The target is an SCP2 domain-containing protein from a Gammaproteobacteria bacterium, and the sequence shown may be only one domain of it. SCP2 domains are best known for binding lipids. The binder is a nanobody, a single antibody domain that reaches its target mainly through three loops, CDR1, CDR2 and CDR3. Residues are numbered sequentially along each chain, so the numbers don't follow any standard antibody scheme.

Target sequence: MSASERKVAFASPEWVEIATEALEKLVAEHGEEGTAYSVCEAFVDGPAEFADEDGFAAWHFYVDGKNVRVSTGRESNVDIWLQGTYELALSGARVVYTPELLAEWEKNPPKRPDDANMKVEGDVKTLPTYLSELHNILAVQTA

Starting nanobody: EVQLVESGGGVVQPGGSLRLSCVASRITFDDDPIAWYRQTPGNQRDWLATIPGVFGIIYADSVKGRFTVSRDNAKNTVYLQMNSLRPEDTALYYCRDWYSNYWGQGTLVTVSS

Folding the sequences together gives this model.
């Protein structure tokens, strides 16, 4: 096994544990009292091992100040709902974005994925900018 | 191919703020990765920030903490909020959809005292 990084299945319960730890660190460092938000990410056609009865692999979280609560599964009572097809979302979720990769993509743009299940509900502008660091942290451990 | 139009540039004093806009002509824009760049005469475009999805905004070290990207899908608009501007931020600013080879004319930002 590689000593540098272990990879876990995207949106699996183990992945959600890793995501919880990353989110807790970001919120502990950057969270602000009086700020609260909630997000659900739901992926259609998830692996049967951890998808729910409707085929969704999902997780959701609530942040209130420096307090974080994370759960697996779908939750509609959130500020932001993010939805996509599991396999298409996975292809992006495992990409570590670096200046070098982005420079290469400028020369050779990737093809646009066609995801009929893509849906965004809520105003993502309300999410704090520190969440921008979450993607790369998780991508290095995502399979 | 998505075509994005930049606006909001102008002249500002050091320490000031500006918000740039990047507007798509059509509502097919949702969740495309959008990147911001800037260019000074005689130089290649410098990458500044990318919003590759709903999460995950990645900033160049030179602008991290001062620039913020956001997206308003209802308006087909991505914004670049620039704070604590410095003379070295003077440049022509561009946005681009990752899946497009289109470059607009850009919007000029001049930071001078």
């Amino acid at each position: 096994m590689s000593a540098s990084e272990r990879k876990v299945a995207f949106a699996s319960p183990e992945w959600v544990e890793i995501a919880t730890e990353a989110l807790e660190k970001l919120v502990a460092e950057h969270g602000e009292e009086g700020t609260a938000y909630s997000v659900c990410e739901a992926f259609v056609d998830g692996p049967a091992e951890f998808a729910d009865e409707d085929g969704f692999a999902a997780w959701h979280f609530y942040v209130d100040g420096k307090n974080v609560r994370v759960s697996t599964g779908r939750e509609s009572n959130v500020d932001i709902w993010l939805q996509g097809t599991y396999e298409l979302a996975l292809s992006g979720a495992r990409v570590v974005y670096t200046p070098e990769l982005l420079a290469e993509w400028e020369k050779n743009p990737p093809k646009r994925p066609d995801d009929a299940n893509m849906k965004v509900e809520g105003d993502v502008k309300t999410l704090p900018t520190y969440l921008s660091e979450l993607h790369n942290i998780l991508a290095v451990q995502t399979a | 191919e998505v075509q994005l139009v930049e606006s909001g540039g102008g002249v500002v004093q050091p320490g000031g703020s500006l918000r740039l806009s990047c507007v798509a002509s059509r509502i097919t824009f949702d969740d495309d990765p959008i990147a911001w760049y800037r260019q000074t005469p005689g130089n290649q475009r410098d990458w500044l920030a990318t919003i590759p999805g709903v999460f995950g905004i990645i900033y160049a070290d030179s602008v991290k903490g001062r620039f913020t990207v956001s997206r308003d899908n209802a308006k087909n608009t991505v914004y670049l909020q620039m704070n604590s501007l410095r003379p070295e931020d003077t440049a022509l600013y561009y946005c681009r959809d990752w899946y497009s080879n289109y470059w607009g004319q850009g919007t000029l930002v001049t930071v001078s005292s």

In the modelled complex, CDR2 lies against a largely nonpolar patch of the target. Its F55 has the widest set of contacts there, touching V39, E41, F61, L82 and L127, while V54 rests on L82 and V124, and I57 meets S132. CDR3 covers the target's 97–113 stretch, where W98 touches Y97, L102 and W105, and Y99 lies along P110 to P113. Charge plays a part too, since the binder's D32 and D97 both form salt bridges with the target's R112. Everything here is computational: the structures are predicted, and each outcome is computed from a predicted complex, not measured in a laboratory.

The first mutant carries P52I, in CDR2. P52 rests against the target's Y97, a broad aromatic side chain. The mutant ranks far higher than the starting design and becomes the current lead. I52 still packs against Y97, and the likely benefit is that isoleucine offers it a larger nonpolar surface. Other contacts shift too: F55 gains a backbone-to-backbone hydrogen bond with H135, while R96 loses its contacts with E106. The local change alone may not account for so large a gain.

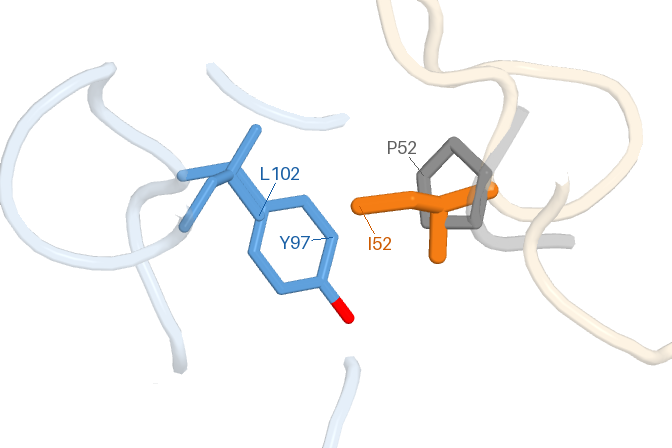
The P52I swap in the binder near target residues Y97 and L102, with the old side chain in gray, the new one in orange and the target's residues in blue. Only one of the repeated predictions is pictured each time, with dashes for its possible hydrogen bonds; the text goes by what most predictions agree on, which may be fewer bonds.

F55W comes next, in the middle of CDR2. In the current lead, F55 touches E41, F61, L82, L131, L134 and H135 on the target, and its backbone bonds to that of H135. With tryptophan there, the mutant ranks lower, and F55 stays. W55 gains a hydrogen bond to E41 but loses L134, H135 and the backbone bond. The larger side chain probably fits this patch less well than phenylalanine does.

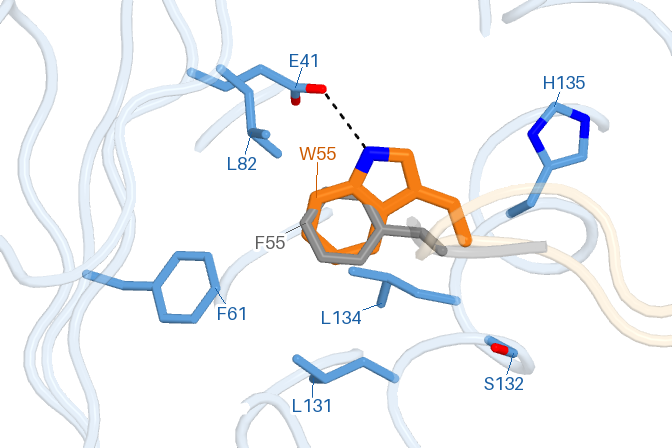
The F55W swap near target residues E41, F61, L82, L131, S132, L134 and H135.

In CDR1, the swap D31N replaces an acid with its neutral amide. D31 sits at the edge of the interface, only grazing the target's M118. This mutant ranks higher, so N31 joins I52 in the current lead. N31 now packs properly against M118, and F55 picks up a backbone bond with L134. A plausible reason is that a neutral side chain sits more easily than a charged one beside nonpolar methionine.

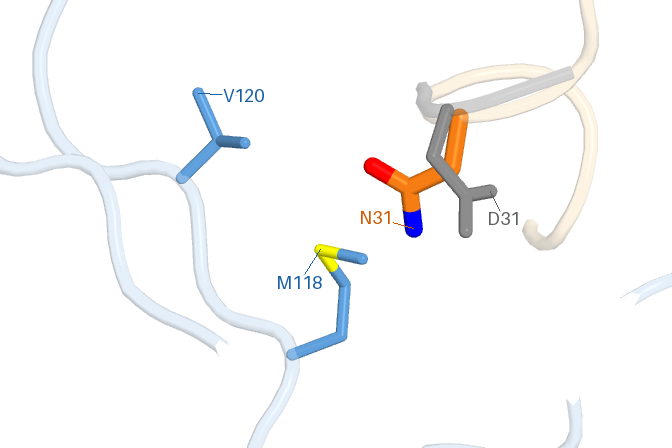
The D31N swap near target residues M118 and V120.

The reverse kind of change, amide to acid, is made in CDR3 with N101D. N101 has no steady contact with the target. The mutant ranks level with the current lead, which is kept. D101 does no more than brush P109, so the new charge probably has little to act on.

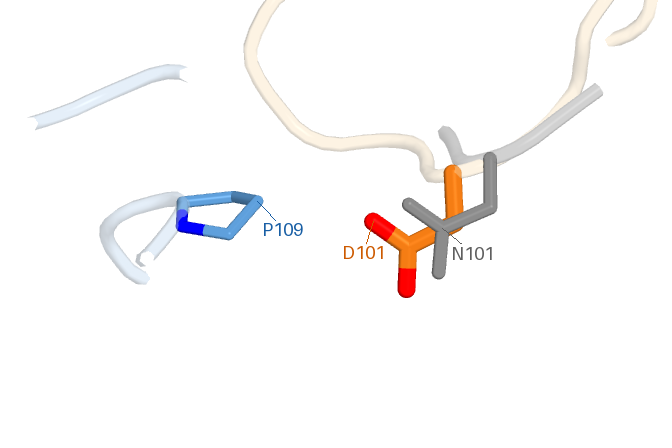
The N101D swap near target residue P109.

F55Y returns to CDR2, adding a single hydroxyl to the phenylalanine ring. F55 still has its wide set of nonpolar contacts, now with backbone bonds to both L134 and H135. The outcome is a large drop, and the swap is discarded. Y55 hydrogen-bonds to E41 but keeps only E41 and L131 from the old packing, adding L127. Its backbone bonds disappear, as does the one between I57 and S132. One polar bond apparently doesn't repay the lost nonpolar contact.

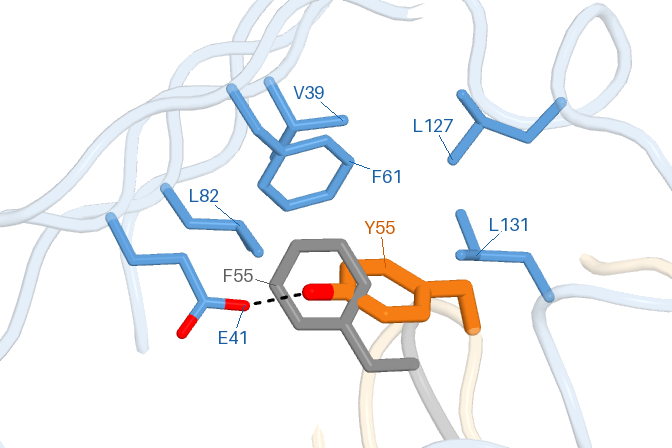
The F55Y swap near target residues V39, E41, F61, L82, L127 and L131, with the old binder laid onto the new pose.

D32H changes the CDR1 acid that packs against R112 and forms a salt bridge with it. The mutant ranks far lower, and D32 remains. H32 still touches R112, but its salt bridge is gone, and so is the one from D97 in CDR3. Losing both acidic partners of a positively charged arginine is a likely cause. T50 also loses its contact with L102.

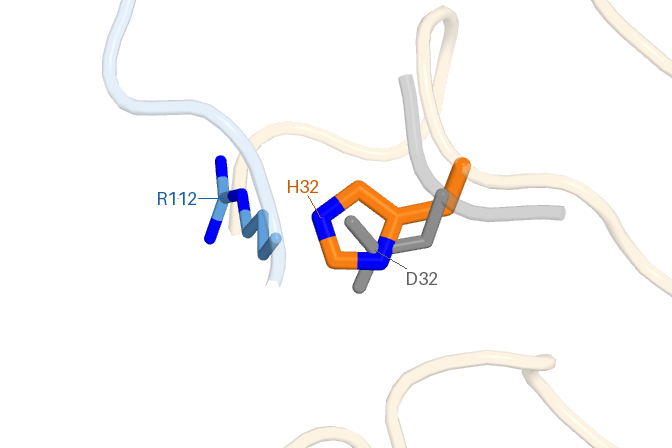
The D32H swap near target residue R112.

At the same position, D32N keeps nearly the same shape as the acid but removes its charge. This mutant also ranks lower than the current lead, though the fall is smaller than histidine's. N32 makes a hydrogen bond to R112 in place of the salt bridge, yet the D97 salt bridge is lost again. Weaker charge pairing around R112 is once more the probable reason.

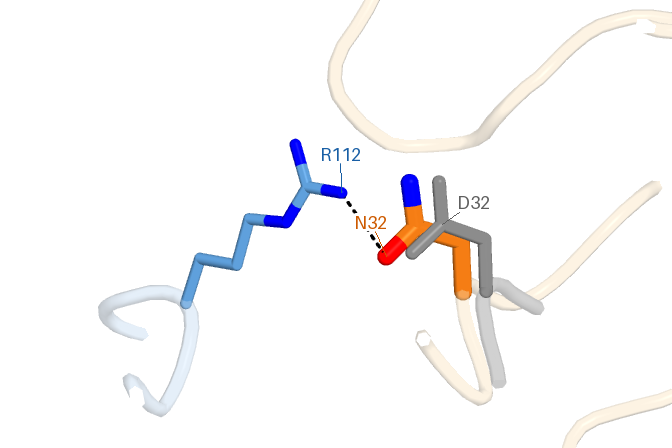
The D32N swap near target residue R112.

W98M exchanges the large aromatic residue in CDR3 for a slimmer, flexible one. W98 packs against L102, W105 and P110. The methionine mutant ranks higher and becomes the current lead, now carrying I52, N31 and M98. M98 gives up L102 and P110, but it touches W105 and E106, and its backbone hydrogen-bonds to W105. P33 and Y99 also reach W105 now, perhaps because the smaller side chain leaves them room.

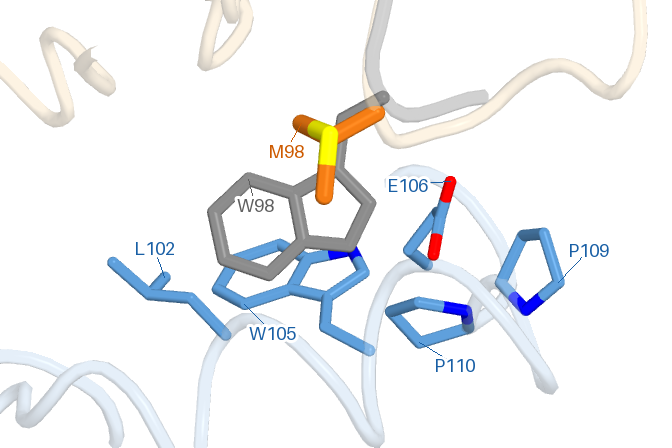
The W98M swap near target residues L102, W105, E106, P109 and P110.

I58L, in CDR2, is a subtle swap: the two side chains have the same atoms, branched differently. I58 packs against Y97 and L102. The mutant ranks lower, and isoleucine stays. L58 holds on to Y97 but trades L102 for T98, so a nonpolar partner is lost. Further away, the R96 salt bridge with E106 and the M98 backbone bond to W105 also vanish. The branching of isoleucine seems to suit this spot better.

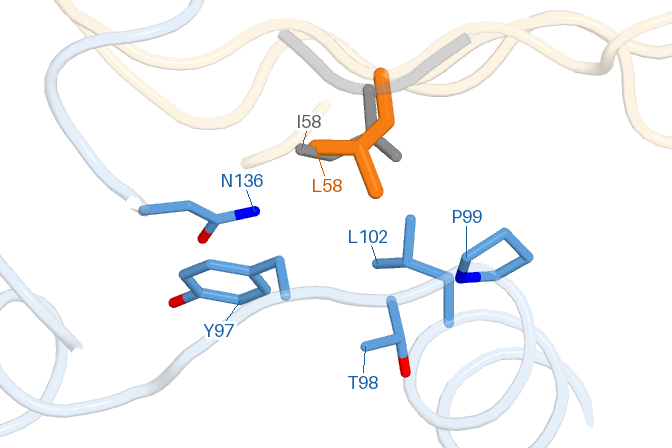
The I58L swap near target residues Y97, T98, P99, L102 and N136.

N31T puts a smaller side chain at the CDR1 position that now holds asparagine, which packs against M118. The result is a lower rank, and N31 is retained. T31 still packs against M118, and D30 even gains a hydrogen bond to the backbone of V120, so the local contacts don't explain the loss. F55, however, loses L82 and its backbone bond with L134, which may matter more.

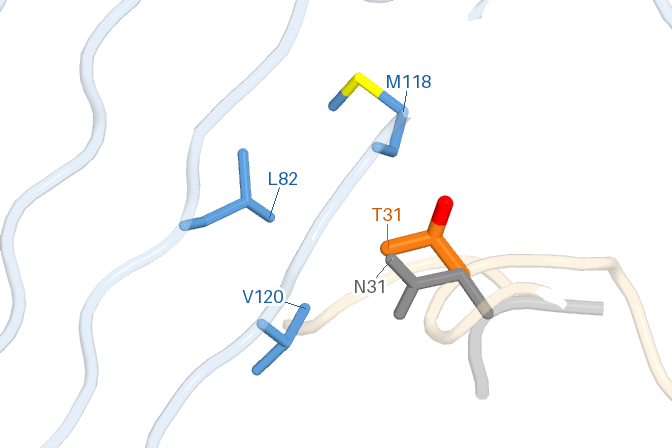
The N31T swap near target residues L82, M118 and V120.

With F55N, the ring in CDR2 gives way to a short polar amide. F55 is packing against F61, L82, L131, L134 and H135. The mutant falls far below the current lead. N55 hydrogen-bonds to E41 and makes none of the old packing contacts. R45 gains a salt bridge with E106, but that doesn't make up the difference. A small polar side chain probably leaves the nonpolar patch poorly covered.

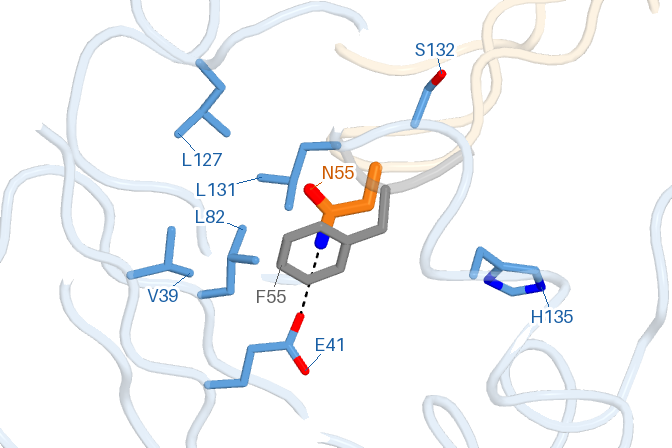
The F55N swap near target residues V39, E41, L82, L127, L131, S132 and H135.

S100T adds one methyl group in CDR3, at a residue that just grazes P109. There is no real change in rank, and the serine is kept. T100 grazes P109 and R112, contacts too light to be expected to count for much.

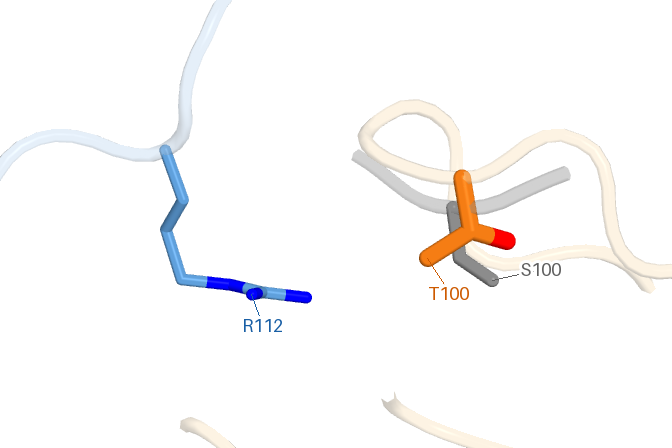
The S100T swap near target residue R112.

D32S puts a small, neutral side chain opposite R112, where D32 packs and forms its salt bridge. The mutant ranks about even with the current lead, and D32 stays. S32 hydrogen-bonds to R112. Unlike the histidine and asparagine mutants, this one shows no loss of the D97 salt bridge, which may be why the missing charge at position 32 costs so little.

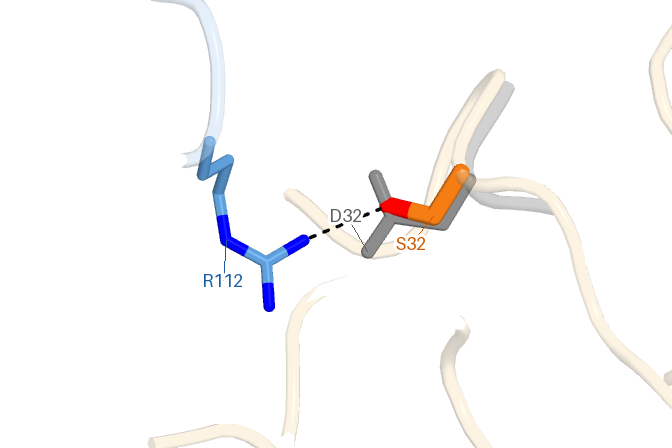
The D32S swap near target residue R112.

I57R places a long, positively charged side chain in CDR2. I57 packs against S132, and their backbones share a hydrogen bond. The mutant ranks far lower. R57 still touches S132, but the backbone bond is gone, and F55 loses L82. The added bulk and charge likely disturb a place where a compact nonpolar residue had fitted.

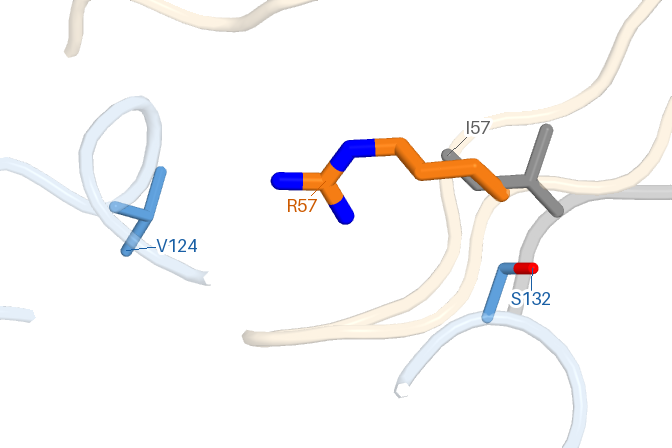
The I57R swap near target residues V124 and S132.

T50M enlarges a small CDR2 residue that packs against L102. This mutant, too, drops far below the current lead, and T50 is kept. M50 touches both Y97 and L102, so it gains contact locally. Meanwhile I58 loses L102, R96 loses its salt bridge with E106, and F55 loses its backbone bond with L134. The longer side chain may be crowding its neighbours.

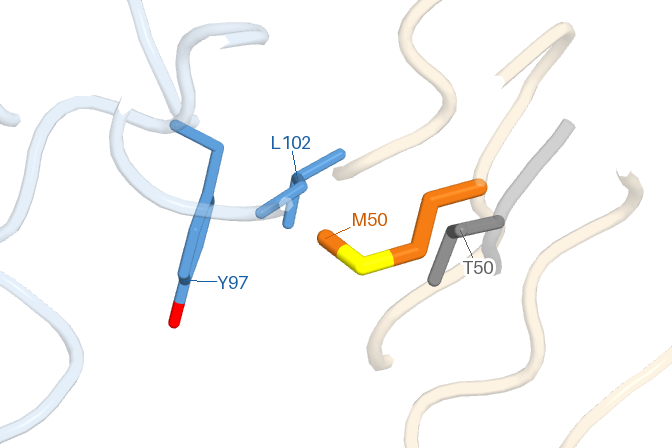
The T50M swap near target residues Y97 and L102.

That was the last trial. The best design is the W98M mutant, which carries three swaps from the start: P52I, D31N and W98M. It ranks far higher than the starting nanobody, and its interface is predicted with confidence, though whether it binds in reality is unknown.

Final nanobody: EVQLVESGGGVVQPGGSLRLSCVASRITFDNDPIAWYRQTPGNQRDWLATIIGVFGIIYADSVKGRFTVSRDNAKNTVYLQMNSLRPEDTALYYCRDMYSNYWGQGTLVTVSS

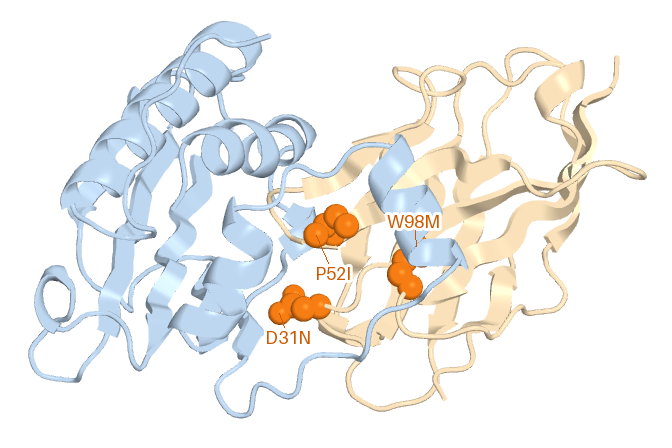
The whole final complex, with the target in pale blue, the binder in pale orange and the side chains that differ from the start as orange spheres.

For this target, the predictions favor a largely nonpolar CDR2 set against the nonpolar patch. Position 55 matters most clearly: it wants phenylalanine, since tryptophan, tyrosine and asparagine all rank lower even though each gains a hydrogen bond to E41. Around it, isoleucine does well at 52 against Y97, at 58 between Y97 and L102, and at 57 beside S132, where a long charged side chain is best avoided. Position 50 favors small threonine over bulkier methionine, a reminder that more local contact isn't always better.

In CDR3, methionine at 98 is preferred to tryptophan beside W105. In CDR1, asparagine at 31 beats both aspartate and threonine near M118, though the contacts only partly explain why. R112 favors acidic partners, but the lesson is qualified: serine at 32 does about as well as aspartate, while asparagine and histidine do worse, so keeping the D97 salt bridge may be what counts. Positions 100 and 101 sit at the margin, and the single swaps tried there make little difference.